The target is a nucleotidyltransferase from Pseudomonadota.

Target sequence: MERLTRRLALARQALETLLELTILKAPNRIERDAAIQRFEYTVEACWKAAQAVLDTRFGVVVASPKPVVRACAQNGLLTEADGHAAMAMIDDHNLTSHTYNENLAAAIHGRLATHAGLMERWLEALENSAKVE

Starting binder sequence: MSKEKKELLKELDKDYSDFQKNMHKLKSLIKKYDASEEVEDAYMKARINEFEAYFKLREEILKLE

The predicted pose of the binder on its target:
Amino acid sequence: MERLTRRLALARQALETLLELTILKAPNRIERDAAIQRFEYTVEACWKAAQAVLDTRFGVVVASPKPVVRACAQNGLLTEADGHAAMAMIDDHNLTSHTYNENLAAAIHGRLATHAGLMERWLEALENSAKVE
Amino acid sequence: MSKEKKELLKELDKDYSDFQKNMHKLKSLIKKYDASEEVEDAYMKARINEFEAYFKLREEILKLE
């Protein structure tokens, strides 16, 4: 329970930092690069929070991002469509180590608003599942 | 952008890049020594906070002149 609360709070904090930059209409290169870095740690925080929810609430133990996404879709924490979108998001997360490539950085940045919306829906589902209602 | 401002940004960006390499090494050590989940989560929080401090400092430097 303490792990779950801690991870959900960290994921929410991370997502808030990302949203500050994804709403910008004409970000400069510094803001673009910052948004990519915020995306990188937000995805990690989200799947770690999901891991804790799956373990605590569903008795499901998974140890890496794509198995976590799959288990979330199987247990209703993501829709089927959002599960597919999250798999693509994990691919972009893995590519963030290569954003010294300008074309790749621009492509990832162009998808960040979509990814942030996905993570908002995912994190909301995770937070609701963590509540004892 | 002044030469001094460009040099300061260059040094800051290099310092942060070195920090990222050290944090990656630390992540490997945390996993190697099977540190607690509390340590892993503190590591994640430290990554976020350090990046945000770097970005804020960089923004303030950009306001110079």
């Amino acid at each position: 329970m303490e792990r779950l609360t801690r991870r959900l709070a960290l994921a929410r904090q991370a997502l808030e930092t990302l949203l500050e930059l994804t709403i910008l209409k004409a970000p400069n290169r510094i803001e673009r690069d910052a948004a990519i870095q915020r995306f990188e740690y937000t995805v990690e925080a989200c799947w770690k929070a999901a891991q804790a929810v799956l373990d605590t609430r569903f008795g499901v133990v998974v140890a890496s991002p794509k198995p976590v996404v799959r288990a979330c879709a199987q247990n209703g924490l993501l829709t089927e469509a959002d599960g597919h979108a999250a798999m693509a998001m994990i691919d972009d997360h893995n590519l963030t180590s290569h954003t010294y490539n300008e074309n790749l950085a621009a492509a990832i940045h162009g998808r960040l608003a979509t990814h942030a919306g996905l993570m908002e829906r995912w994190l909301e589902a995770l937070e609701n599942s963590a509540k004892v209602e | 952008m002044s030469k001094e401002k460009k040099e300061l940004l260059k040094e800051l960006d290099k310092d942060y890049s070195d920090f990222q390499k050290n944090m990656h090494k630390l992540k490997s050590l945390i996993k190697k020594y099977d540190a607690s989940e509390e340590v892993e989560d503190a590591y994640m929080k430290a990554r976020i906070n350090e990046f945000e401090a770097y970005f804020k400092l960089r923004e303030e430097i950009l306001k110079l002149e």

Every structure and binding outcome here comes from computation, and none has been measured.

What does p.Lys27Ser + p.Glu52Val do to the starting design? The variant ranks about the same and is set aside. Binder position 27, in helix 1, loses its salt bridge to target Glu44. In helix 2, Val52 only grazes target Thr17 and gives up glutamate's bonds to target Arg38 and Tyr41. New contacts elsewhere may compensate.

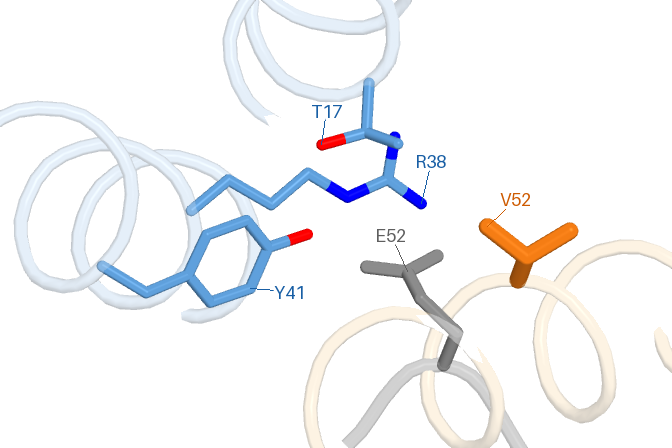
Close-up of p.Glu52Val with target Thr17, Arg38 and Tyr41, showing the old side chain in gray, the new in orange and target residues in blue. Here and below, any dashes link polar atoms that lie close in one sampled model; a bond that most other predictions lack is treated as absent in the text.

How does p.Met44Phe + p.Phe51Ile fare? It is predicted to bind more weakly. Binder Met44 originally lies against target Leu10 and Glu44, and binder Phe51 against target Ala34, Gln37, Arg38 and Tyr41. The variant cannot be placed reliably, so its contacts offer no explanation.

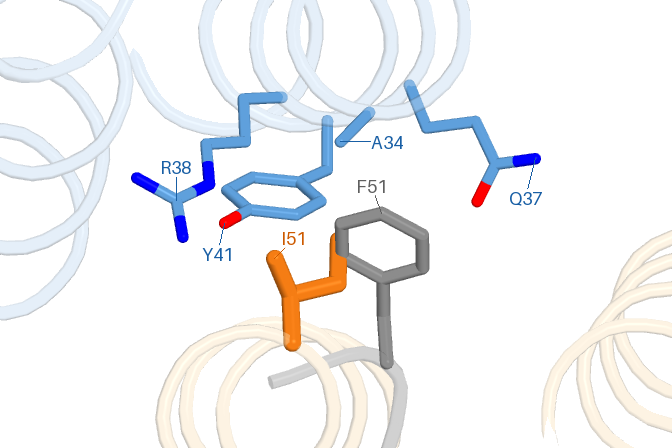
Position 51 under p.Phe51Ile, with target Ala34, Gln37, Arg38 and Tyr41.

What follows from p.Phe51Leu + p.Glu65Asp? The ranking is essentially unchanged. The smaller binder Leu51 retains only target Tyr41, while binder Ile48 and Phe55 pick up packing. Position 65, at the binder's tip, has no lasting contact either way. The aromatic ring at 51 appears dispensable.

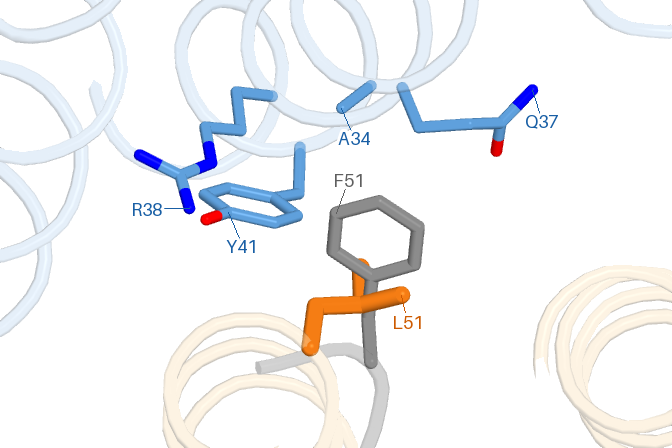
The p.Phe51Leu site beside target Ala34, Gln37, Arg38 and Tyr41.

What about p.Met44Lys + p.Phe51Ile? This is a predicted loss, again without a dependable binding geometry. Lysine brings a charge to where binder Met44 meets the nonpolar target Leu10, and β-branched isoleucine suits a helix less well than leucine. Either could matter, but neither mutation is tested alone.

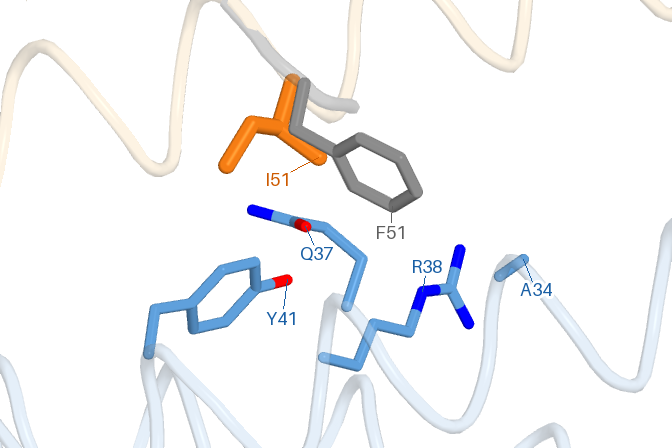
Here p.Phe51Ile is overlaid on the earlier pose, with target Ala34, Gln37, Arg38 and Tyr41.

How does p.Gln20Tyr + p.Phe55Arg compare? It ranks worse. Beforehand, binder Gln20 brushes target Gln37 and binder Phe55 rests on target Ala34. The new arrangement is too uncertain to read, though a charged arginine may be a poor partner for that alanine.

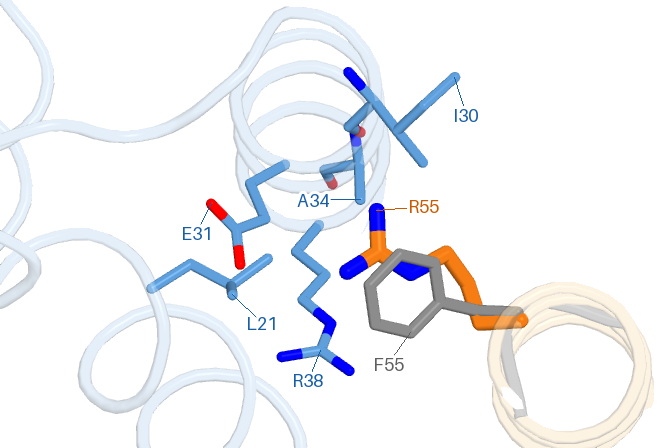
An overlay of p.Phe55Arg on the earlier pose, among target Leu21, Ile30, Glu31, Ala34 and Arg38.

What happens with p.Glu37Gln + p.Glu38Arg? No real change is predicted. Binder Gln37 replaces a salt bridge to target Arg3 with a hydrogen bond and keeps its packing. Binder Arg38 puts positive charge near target Arg6, which the glutamate hardly reached. Solvent exposure may soften the repulsion.

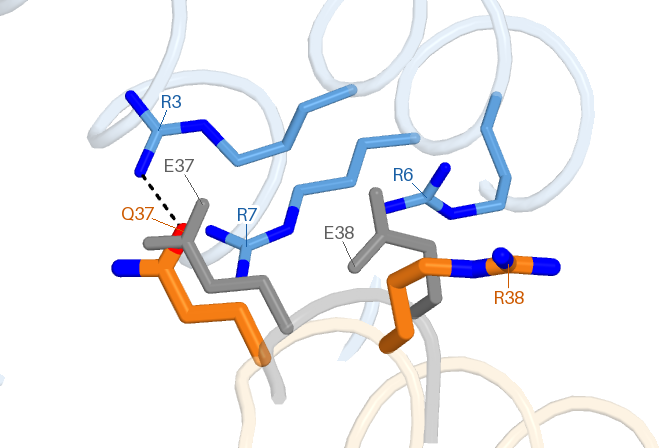
Mutations p.Glu37Gln + p.Glu38Arg beside target Arg3, Arg6 and Arg7.

What is the effect of p.Glu52Lys? The variant ranks level with the start, which remains the current lead. Binder Lys52 still leans on target Thr17 but loses the bonds to target Arg38 and Tyr41. Since even charge reversal is tolerated, those bonds probably add little.

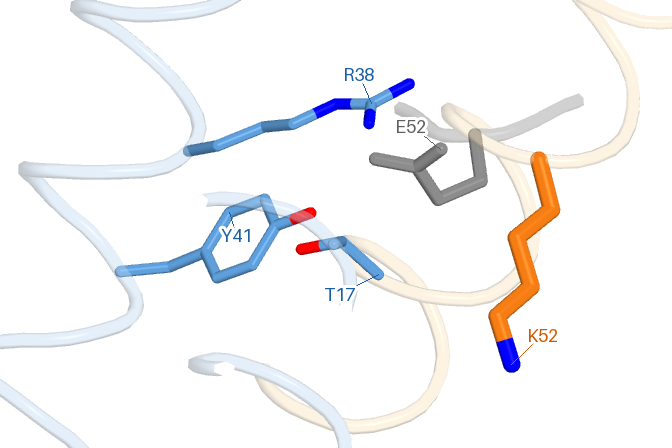
A view of p.Glu52Lys with target Thr17, Arg38 and Tyr41.

Where does p.Glu52Gln + p.Phe55Trp leave the design? It is predicted to bind far more tightly and becomes the current lead. Binder Gln52 keeps target Thr17 and now hydrogen-bonds to target Gln13. Where phenylalanine meets only target Ala34, binder Trp55 also covers target Leu21, Glu31 and Arg38. The broader ring plausibly buries more surface, but the pair shares the credit.

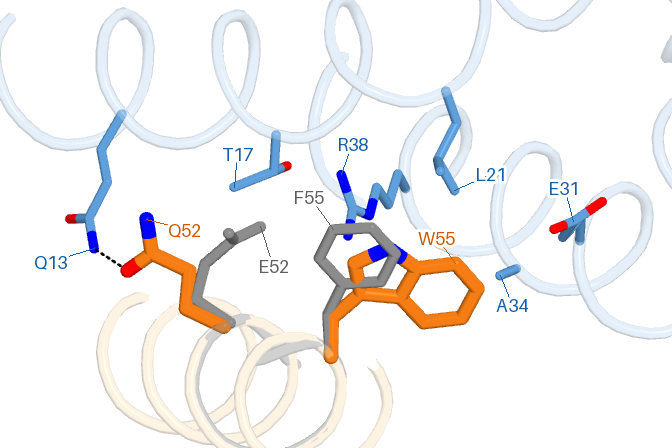
Mutations p.Glu52Gln + p.Phe55Trp, with the old binder laid onto the new pose, near target Gln13, Thr17, Leu21, Glu31, Ala34 and Arg38.

What does p.Phe51Gln do to this lead? It gives a predicted gain and is carried forward. Binder Phe51 packs against target Ala34 and Arg38, whereas Gln51 lies along target Arg38 and Tyr41 and hydrogen-bonds to the arginine. An amide seems to suit this partly polar patch better than a purely hydrophobic group.

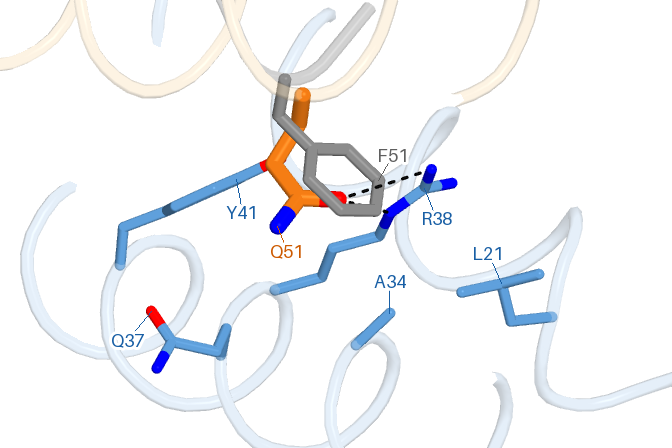
The p.Phe51Gln site with target Leu21, Ala34, Gln37, Arg38 and Tyr41.

How does p.Glu37Phe fare? It is expected to make little difference and is not kept. Binder Phe37 trades the salt bridge to target Arg3 for packing across target Arg3, Arg6 and Arg7. Binder Glu38 gains a salt bridge to target Arg6 while binder Asp41 loses one to target Arg7, so the changes may cancel.

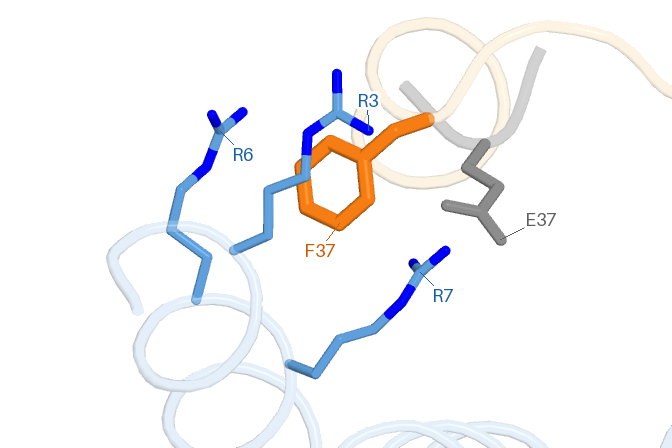
Close-up of p.Glu37Phe among target Arg3, Arg6 and Arg7.

What comes of p.Arg47Gln + p.Gln51Arg? The predicted loss is large. Binder position 47, in helix 2, gives up its hydrogen bond to target Gln37 and salt bridge to target Glu40. Binder Arg51 loses the bond to target Arg38, perhaps through like-charge repulsion. Both retain only target Tyr41, and binder Met44 slips off target Leu10.

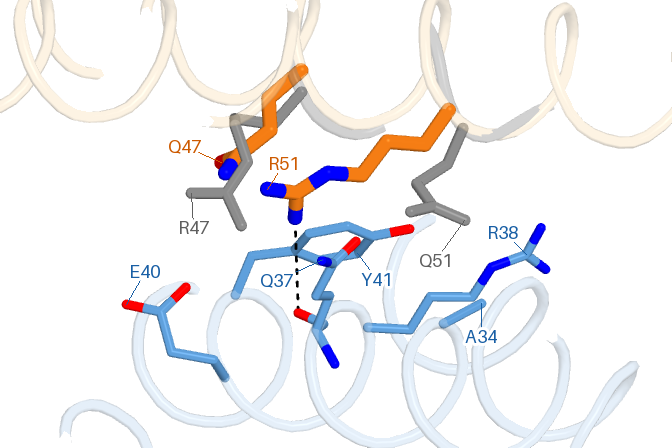
Mutations p.Arg47Gln + p.Gln51Arg with target Ala34, Gln37, Arg38, Glu40 and Tyr41.

And p.Lys27Arg + p.Ile48Thr? This variant ranks far worse and has no trustworthy docked structure. In the current lead, binder Lys27 pairs with target Glu40 and Glu44, and binder Ile48 nestles among target Leu10, Gln13, Ala14 and Tyr41. Arginine preserves the charge, so the small, polar threonine is the likelier cause, though it is not isolated.

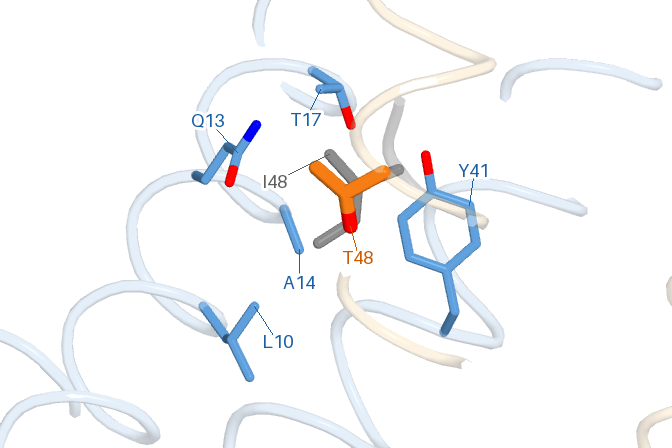
The p.Ile48Thr site amid target Leu10, Gln13, Ala14, Thr17 and Tyr41.

What happens under p.Gln51Phe + p.Gln52Glu? Restoring these starting residues is expected to hurt greatly. Binder Phe51 packs against target Ala34 and Arg38, and binder Glu52 against target Thr17, but the glutamines' hydrogen bonds to target Arg38 and Gln13 vanish. Binder Trp55 is still present, so it apparently cannot sustain the gains alone.

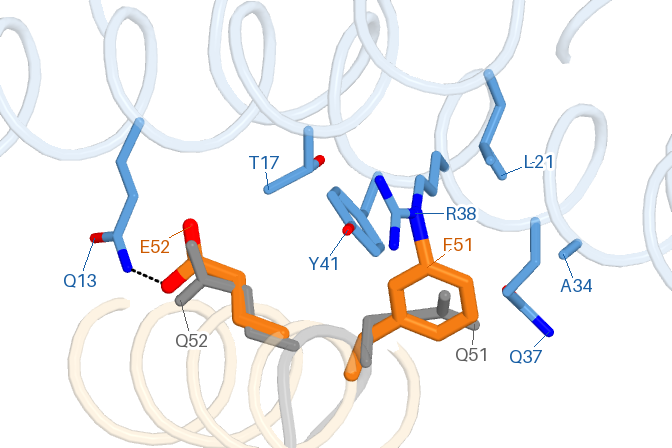
Mutations p.Gln51Phe + p.Gln52Glu with target residues including Gln13, Thr17, Ala34 and Arg38.

How does p.Gln20Lys + p.Arg47Val compare? It is predicted to bind more tightly and takes over as the current lead. Binder Lys20 only skims target Gln37, where glutamine packed. Binder Val47 keeps target Tyr41 but drops arginine's bonds to target Gln37 and Glu40. These losses do not explain the gain, but they suggest the earlier setback with p.Arg47Gln + p.Gln51Arg owes more to position 51.

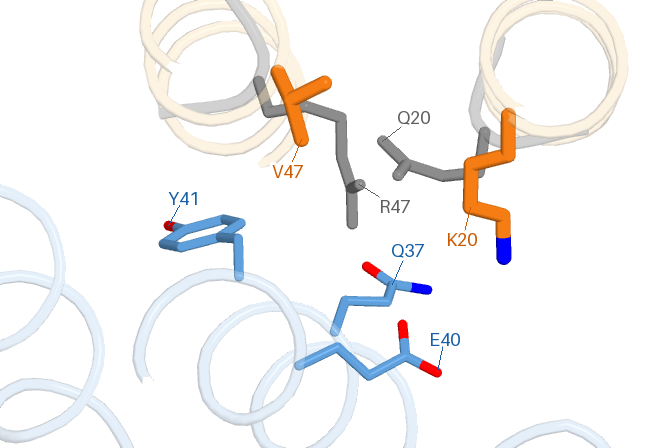
Mutations p.Gln20Lys + p.Arg47Val near target Gln37, Glu40 and Tyr41.

What does p.Asp13Phe + p.Glu38His bring? It brings a large predicted loss. Binder position 13 loses its faint touch on target Ile30, while binder His38 gains packing and a hydrogen bond with target Arg6. Elsewhere, binder Lys27, Asn49 and Gln51 lose their bonds to target Glu44, Gln13 and Arg38, respectively, which may outweigh the local addition.

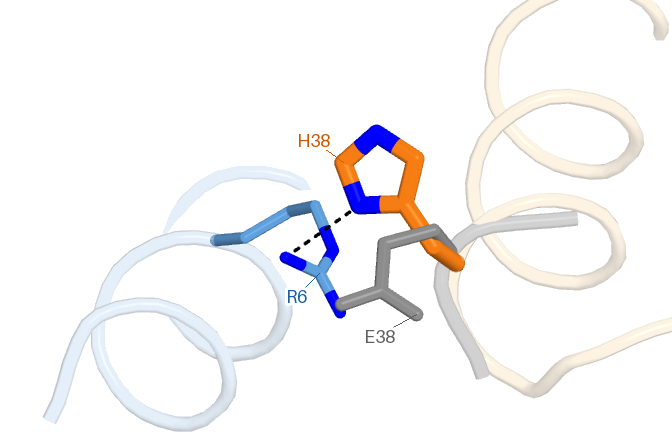
A view of p.Glu38His beside target Arg6.

What is the outcome of p.Lys27Asn + p.Arg58Trp? The variant ranks worse. Binder Asn27 forfeits the salt bridge to target Glu44, a loss tolerated earlier with serine. Binder Trp58 rests on target Ile30 as arginine does, but binder Trp55 loses that contact. Crowding between the rings is one possible explanation.

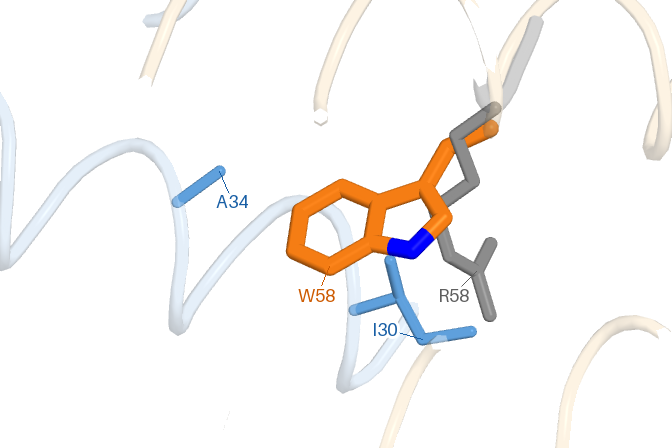
The p.Arg58Trp site with target Ile30 and Ala34.

How does p.Glu40Phe + p.Met44Ala fare? It is predicted to bind much more weakly. Binder Phe40 exchanges a salt bridge to target Arg7 for packing against target Glu44 and Lys48. Binder Ala44 no longer reaches target Leu10, Glu44 or Ala45, probably leaving a gap. Either mutation could contribute.

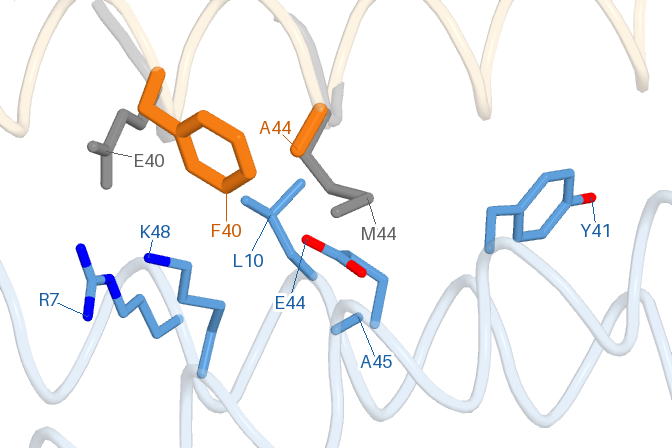
Mutations p.Glu40Phe + p.Met44Ala with target Arg7, Leu10, Tyr41, Glu44, Ala45 and Lys48.

The best design overall carries p.Gln20Lys + p.Arg47Val + p.Phe51Gln + p.Glu52Gln + p.Phe55Trp. It ranks far better than the start, and its interface is predicted with confidence.

Final binder sequence: MSKEKKELLKELDKDYSDFKKNMHKLKSLIKKYDASEEVEDAYMKAVINEQQAYWKLREEILKLE

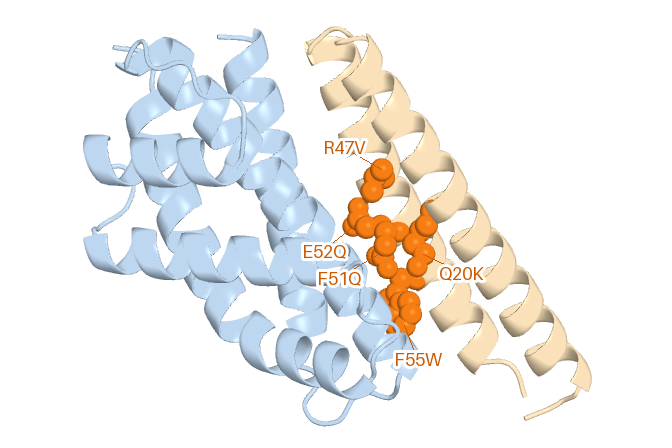
The whole final complex, with the target pale blue, the binder pale orange and side chains that differ from the start as orange spheres.

Against this target, the predictions favor an interface carried mainly by binder helix 2. Its hydrophobic center is Met44 and Ile48, over target Leu10, Ala14 and Tyr41, with Val47 alongside. Every variant altering binder position 44 or 48 ranks worse, although each includes a second mutation. At binder position 55, the models favor a broad aromatic over target Leu21, Ile30 and Ala34, accompanied by neutral amides at 51 and 52 that bond to target Arg38 and Gln13. Glutamine at 51 is the only gain isolated by a single mutation.

Binder Glu37, Glu40 and Asp41 complement the target's cluster of Arg3, Arg6 and Arg7, although position 37 tolerates uncharged replacements. Salt bridges from binder positions 27, 47 and 52 appear optional. The predictions argue against shrinking the hydrophobic center, placing isoleucine or arginine at binder position 51 or arginine at 55, and adding bulk at 58, with the caution that all these changes are seen only in pairs.